# Fitting a minibinder to a Chitinibacteraceae host attachment protein

A phenylalanine sits on a strand in the middle of this site, flanked by charged residues, a loop and helices. The target is a host attachment protein from Chitinibacteraceae, possibly just one domain of it, and the binder is a helical miniprotein of 94 residues. All structures and outcomes here are computed from models of the interface, and none is measured.

Target sequence: MTKTWILAADASRARIFEVDGRTRLREIESFAHPEGRAQNREINTDAEGRYNSGSQAQGHSSQPKLDAAQHEAERFSRSLGGYLEQARVEHRYERLCLFAPPRFLGLMRSQLSKEAQRMVQEEVPKDISQLGMQEIADYLKRHGTLH

Starting binder: SSEREEIRRRLKELIRRDFELAARAREKGNEIAYLRANYHLVEAIEALRAGDLESVLDNLKRALRIFEENGVSDEDAERAIENAQRALDRLEAQ

The two are predicted to dock like this:
């Protein structure tokens, strides 16, 4: 049976699923990069400065802040690309489907090896990373990713 | 109740400390462990805001396992999570 992995991601969150048969998703791994979204700032505000993981939380110049956010998104996509490449070498998937907002989709494509890029069967410019498992399965069924 | 609010406050503090452990994993060069732990800690915050204290504890335990797998474990955090679980169990048995 051909193993298909689904990456559902945006700049701050990524979830990887394996399609088991035609109807079942199995969660492989999930990741969050707090530096890539306003959600990270909410965490830091609640923590009253105790979380140093939110290194871009400054209320100053907008130009350095925009550059930092872009850099962190590239860093996140690079880490995900490395994970997917190691999994490819380990033969954990043979097909890959990418679901992400347009800008992050472009980043992911650029961070995949040429070998991993050839395994991409579908790229969908939609952020489904926040949906529950059943909602993702339903979405994939409607879009033909699940048979 | 004041008991539930005290548990909630202790869980919030544990989440803060676990973010620091995740950052240490990143500083040691283990970016994947950092990203994996962060996922559960973000989920824990969302559960905390929803008042779902069991989900907060489940996510803290998942983050703890990631820390243990990656050499950033903390016995005080382990004990505090166990104590918070027992306190929640007692509260829900009332």
């Amino acid at each position: 049976m051909t193993k298909t992995w689904i990456l559902a991601a945006d700049a701050s969150r990524a979830r990887i699923f394996e399609v088991d048969g035609r109807t079942r998703l199995r969660e492989i791994e999930s990741f969050a990069h707090p530096e890539g979204r306003a959600q990270n700032r909410e965490i830091n505000t609640d923590a009253e400065g105790r979380y140093n993981s939110g290194s871009q939380a400054q209320g100053h110049s907008s130009q350095p802040k925009l550059d930092a956010a872009q850099h962190e998104a590239e860093r996140f996509s690079r880490s995900l690309g490395g994970y997917l490449e190691q999994a490819r070498v380990e033969h954990r998937y043979e097909r890959l489907c990418l679901f992400a907002p347009p800008r992050f989709l472009g980043l992911m494509r650029s961070q995949l090896s040429k070998e991993a890029q050839r395994m991409v069967q579908e790229e969908v410019p939609k952020d489904i990373s926040q949906l529950g498992m059943q909602e993702i399965a339903d979405y994939l069924k409607r879009h033909g990713t699940l048979h | 109740s004041s008991e539930r609010e005290e548990i909630r406050r202790r869980l919030k503090e544990l989440i803060r400390r676990d973010f620091e452990l995740a950052a240490r994993a990143r500083e040691k060069g283990n970016e994947i462990a950092y990203l994996r732990a962060n996922y559960h800690l973000v989920e824990a915050i969302e559960a905390l805001r929803a008042g779902d204290l069991e989900s907060v504890l489940d996510n803290l335990k998942r983050a703890l396992r990631i820390f243990e797998e990656n050499g950033v474990s903390d016995e005080d955090a382990e004990r505090a999570i166990e104590n918070a679980q027992r306190a929640l169990d007692r509260l829900e048995a009332q």

That phenylalanine is target F31, and the binder's second helix lies across it. Each step makes swaps in the current lead, initially the starting binder, and is compared with it.

## The first helix and its neighbours

What follows from K to N at position 12 and E to Q at position 31? The pair is predicted to be neutral. Binder residue 12 leaves target D46, and residue 31 loses its salt bridge to target R75. The pose shifts, bringing binder R26 and Y34 to target E35, which may compensate.

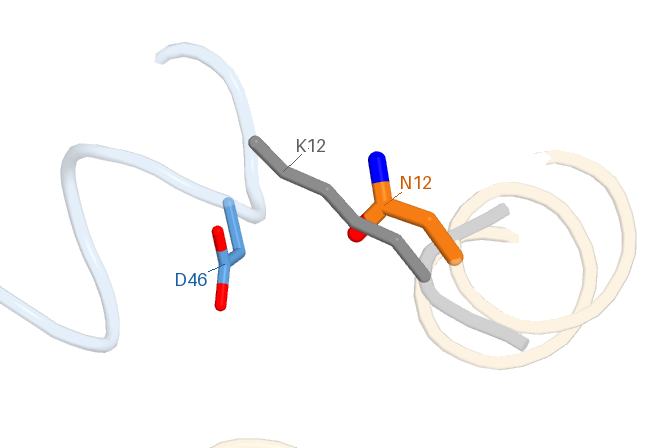
K to N at position 12 near target D46, with old side chains gray, new ones orange and target residues blue. Each close-up shows one of several predicted models, with close polar atoms joined by dashes; the text goes by what most predictions agree on, which may be fewer bonds.

How does the binder fare with E to Y at position 13, F to L at 19, L to I at 35 and E to Q at 43? It comes out behind in the prediction. Binder L19 trades target I43 and Y51 for N40. Binder I35 keeps the leucine's contacts, but neighbouring I32 loses target F31. Poorer hydrophobic packing is a plausible cause.

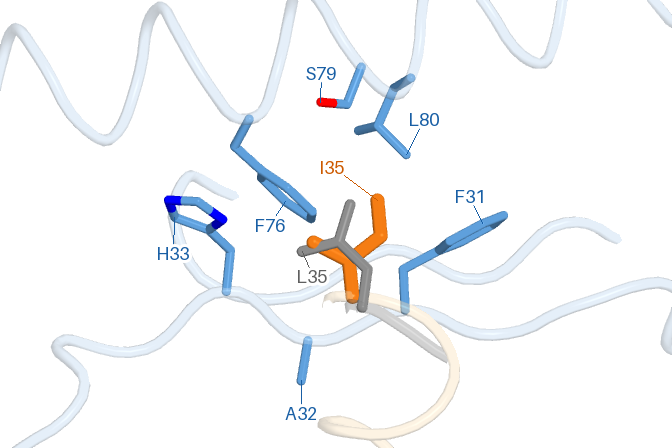
L to I at position 35, with target F31, A32, H33 and F76.

What about R to F at position 16, R to A at 17, E to D at 20 and R to V at 26? These swaps are predicted to destabilize the complex greatly. The pose moves, binder residue 16 loses its hydrogen bond to the backbone of target D46, and residue 26 loses its salt bridge to target E72. Neither hydrophobic replacement finds a steady partner.

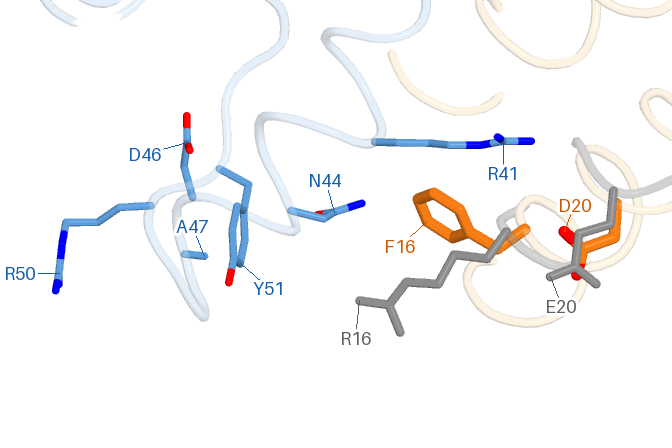
R to F at position 16 and E to D at 20, near target D46, A47 and R50.

Where do F to I at position 19 and N to Q at 38 leave the design? It scores about level with the current lead. Binder I19 loses target I43 and Y51, while Q38 still rests on target A32 and P34. A new salt bridge from binder R26 to target E35 may offset the loss.

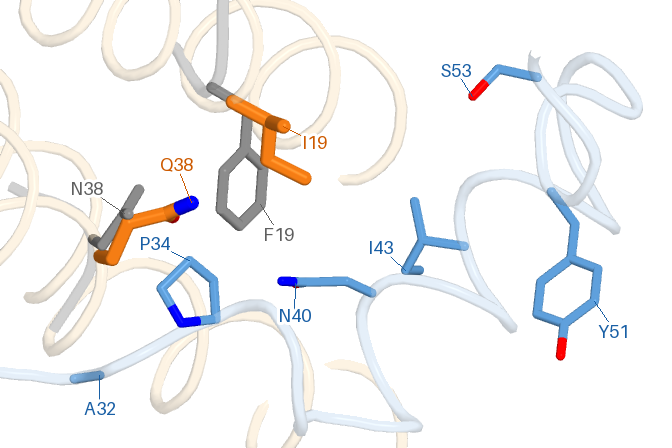
N to Q at position 38 and F to I at 19, with target A32, P34, I43 and Y51.

What is the effect of E to R at position 3 and R to N at 26? It is predicted to be deleterious. Binder residue 3 has no steady contact in either form, so suspicion falls on the short, neutral N26, which loses target E72. A new hydrogen bond from binder E31 to target S79 appears insufficient to compensate.

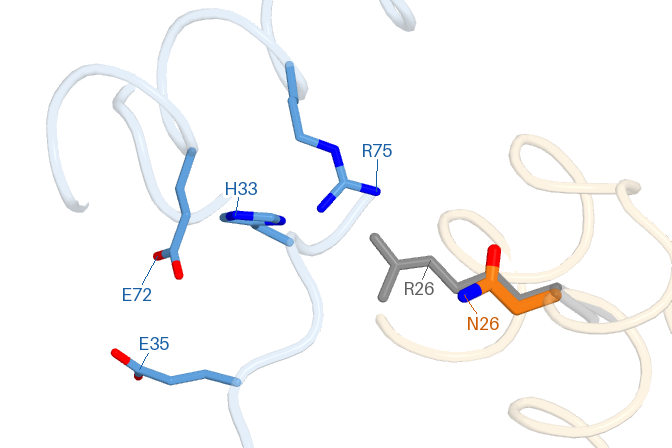
R to N at position 26, near target E35, E72 and R75.

How do R to K at position 16, E to R at 20, E to V at 43 and E to K at 46 compare? Together they are predicted to be neutral. Binder K16 gives up target D46 and A47, and K46 sits near the like charge of target R13. The contacts do not explain this tolerance, but it suggests that R16 is dispensable. The starting binder remains the current lead.

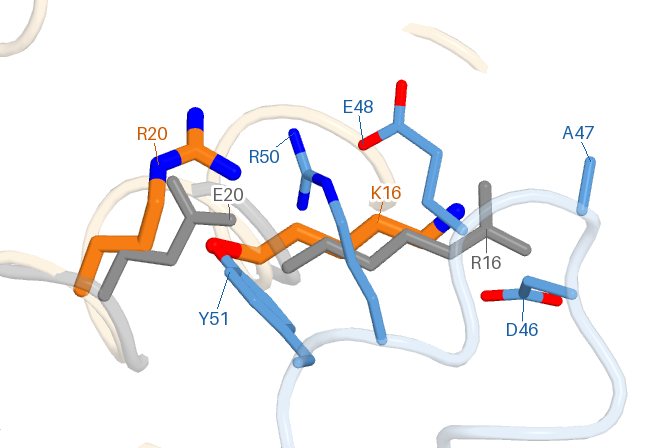
R to K at position 16 and E to R at 20, near target D46, E48 and R50.

## The second helix and the target's loop

What comes of R to Q at position 26, E to Q at 31, I to T at 32 and I to W at 45? The design scores far below the current lead. The pose shifts and the salt bridges to target E72 and R75 disappear. Smaller, polar binder T32 loses target Y83 and only grazes F31. Binder W45 adds target E42 to its packing on I43, apparently too little in return.

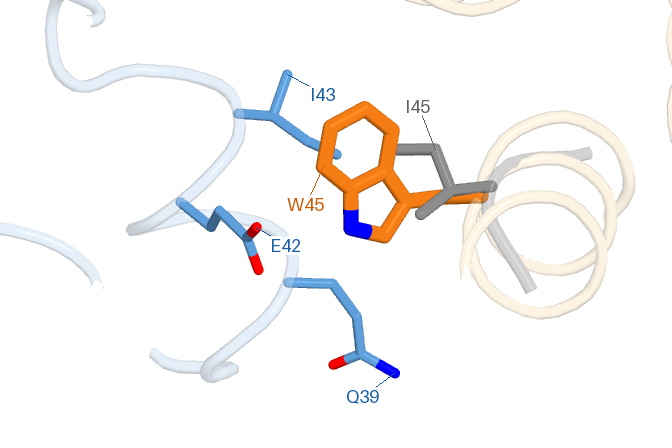
I to W at position 45, with target Q39, E42 and I43.

What do N to A at position 38 and R to K at 49 do? They are predicted to stabilize the complex, and this design becomes the current lead. Binder A38 keeps target A32 and P34, while residue 49 has no steady partner before or after. A methyl group may suit this nonpolar spot better than an amide. In the shifted pose binder R26 and Y34 engage target E35, though they also did so in the neutral first step.

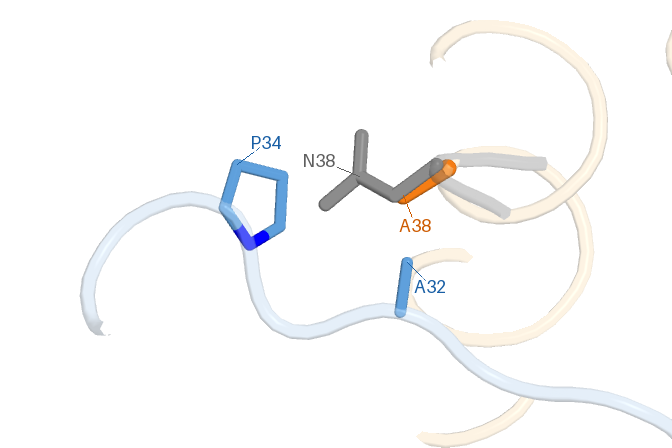
N to A at position 38, against target A32 and P34.

How does this lead respond to R to H at position 26 and E to L at 31? It falls far behind in the prediction. Binder H26 hydrogen-bonds to target R75, but the salt bridges to target E35 and R75 are gone, as is the hydrogen bond from binder Y34. Since other swaps at 31 can be tolerated, the arginine is the likelier loss.

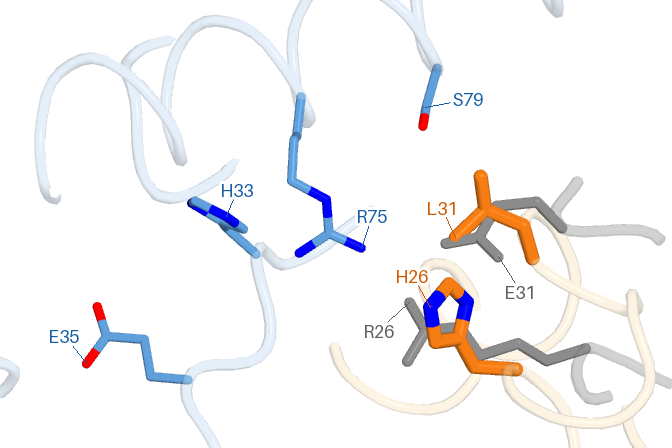
R to H at position 26 and E to L at 31, with target E35, R75 and S79.

What happens with I to L at position 32, Y to N at 34, L to F at 35 and A to G at 38? The set is predicted to be deleterious. Binder F35 reaches further, to target P34, R75 and S79, but N34 loses target E35 and G38 hardly meets target A32 and P34. Binder L32 keeps target F31 and Y83 while losing S79. Wider contact at one position need not mean a better overall fit.

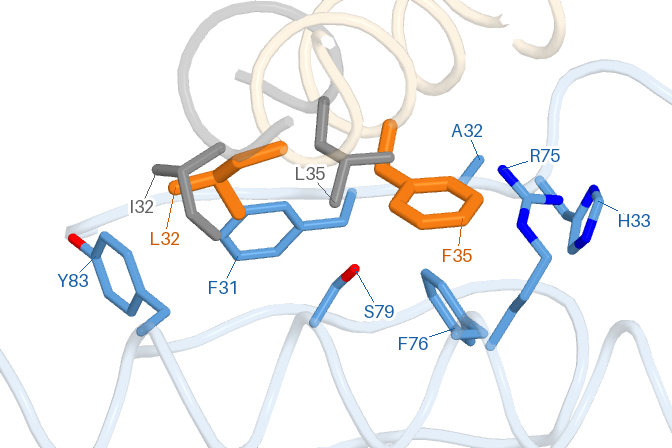
L to F at position 35 and I to L at 32, with target F31, F76 and Y83.

## Along the target's strand

What results from E to P at position 31, Y to G at 34, Y to G at 39 and L to F at 64? The design scores below the current lead. Binder G39 exchanges packing on target S30, F31 and A32 for a backbone hydrogen bond to S30. The pose shifts, and the binder loses its salt bridges to target R75 and E35, along with the Y34 hydrogen bond. Binder F64 has no steady target contact.

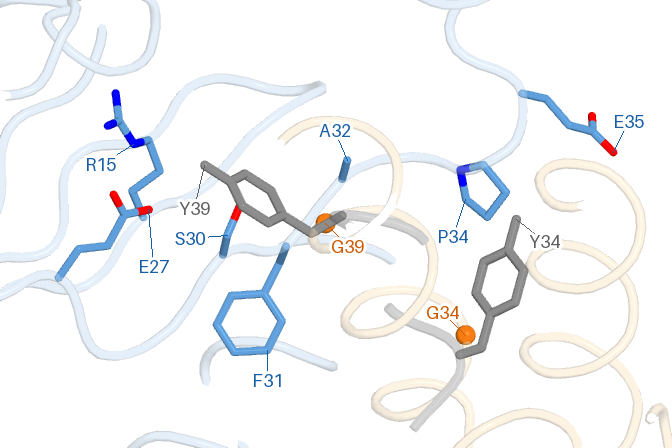
Y to G at positions 39 and 34, with target S30, F31, A32 and E35.

And A to R at position 23, Y to G at 34, Y to G at 39 and H to W at 40? This set comes out ahead in the prediction and becomes the current lead. Where binder H40 had no steady contact, W40 lies along target E27, I28, E29 and S30. Binder G39 again bonds to target S30, and the shifted pose brings binder F19, A22 and R26 onto target P34. Binder R23 only brushes that loop, and G34 loses target E35.

Both glycines also appeared in the previous step, so they do not guarantee a gain. They may let the helix approach the strand while the broad tryptophan ring supplies packing, but no variant isolates this.

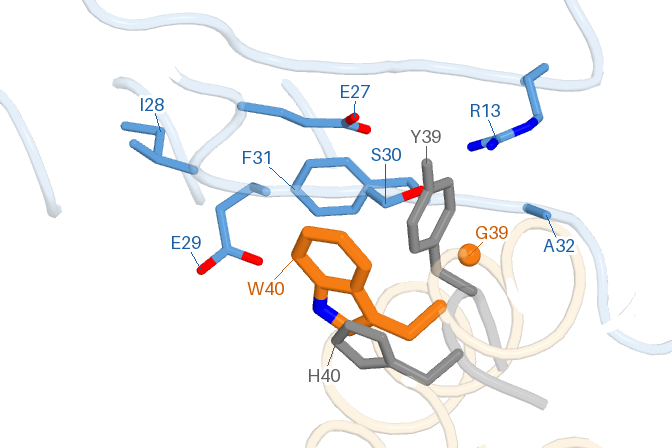
Y to G at position 39 and H to W at 40, along target E27 to A32.

What is the verdict on K to L at position 12, F to K at 19, E to Y at 43 and I to V at 45? They are predicted to destabilize the complex. Binder residue 12 leaves target T45, residues 19 and 45 both leave target Q39 and I43, and packing on target P34 thins. Binder E43, which in this lead forms salt bridges with target R13 and R15, becomes a tyrosine that hydrogen-bonds to target R15 and E27. Both lost packing and lost charge pairing probably contribute.

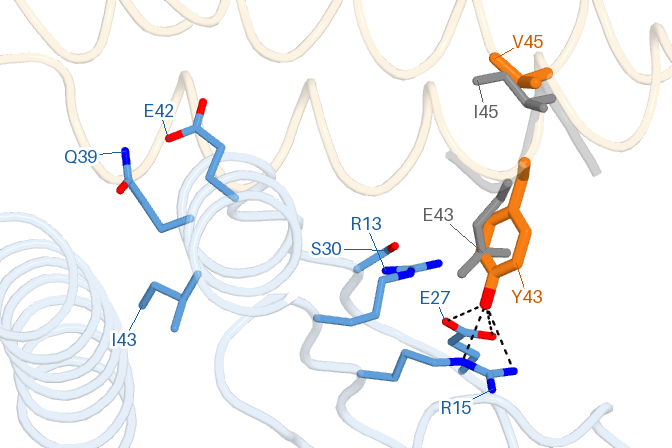
E to Y at position 43 and I to V at 45, with target R13, R15, Q39 and I43.

How about R to Y at position 16, A to W at 38, G to E at 39 and I to Q at 45? The design scores far below the current lead, and the model cannot place it reliably. Binder A38 lay against target A32 and P34, and G39 against target S30, so larger side chains may crowd the strand. Without a dependable pose, that remains a guess.

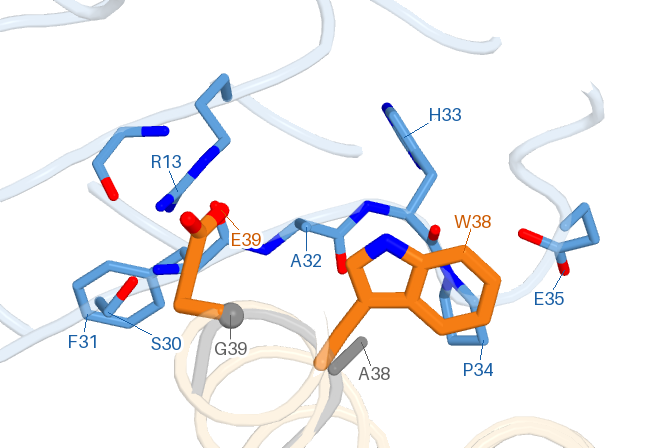
A to W at position 38 and G to E at 39, laid onto the earlier pose near target S30, A32 and P34.

What do E to P at position 31 and L to Q at 35 bring? They are predicted to be neutral, and the current lead stays. Binder P31 loses the salt bridge to target R75 and the hydrogen bond to S79. Binder Q35 keeps target F31, F76 and the backbone bond to A32, and adds hydrogen bonds to target H33 and S79. These may balance the losses, which include some packing on target P34 as the pose shifts.

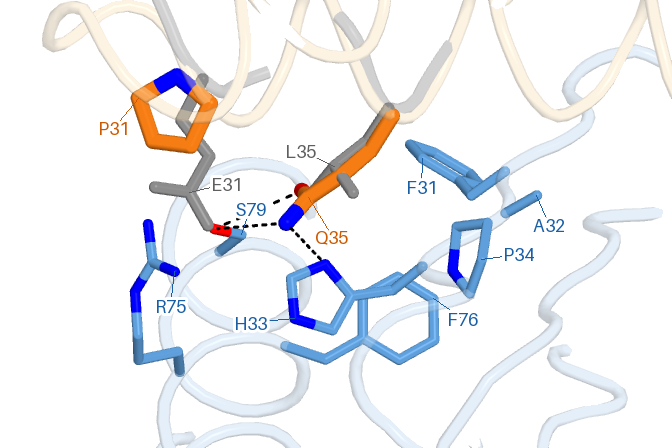
L to Q at position 35 and E to P at 31, with target F31, H33, R75 and S79.

## The whole interface

The best design comes from the twelfth step and carries R23, G34, A38, G39, W40 and K49. It scores far above the start, with a confidently predicted interface.

Final binder: SSEREEIRRRLKELIRRDFELARRAREKGNEIAGLRAAGWLVEAIEALKAGDLESVLDNLKRALRIFEENGVSDEDAERAIENAQRALDRLEAQ

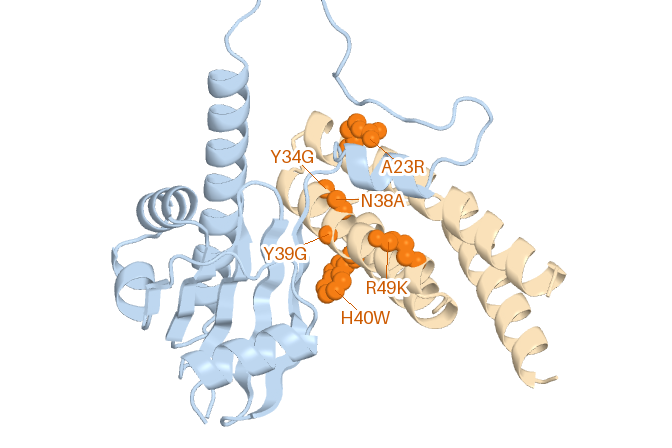
The final complex, with the target pale blue, the binder pale orange and side chains changed from the start as orange spheres.

Because the swaps came in groups, individual roles are inferred. The predictions favor covering target F31, F76 and Y83 with binder I32 and L35, though glutamine at 35 is tolerated alongside P31. They favor alanine at binder position 38 against target A32 and P34, and glycine at 39 together with tryptophan at 40 along target E27 to S30. Binder F19 and I45 supply hydrophobic cover for target Q39 and I43.

Around this packing, the predictions favor complementary charges: binder R26 for target E35, R36 for target E29, E43 for target R13 and R15, and K49 for target E42. The pairing of binder E31 with target R75 appears more negotiable. The changes to avoid are replacing binder R26 or I45, since every such design falls behind, and putting bulk at 38 and 39 once the helix lies close to the strand.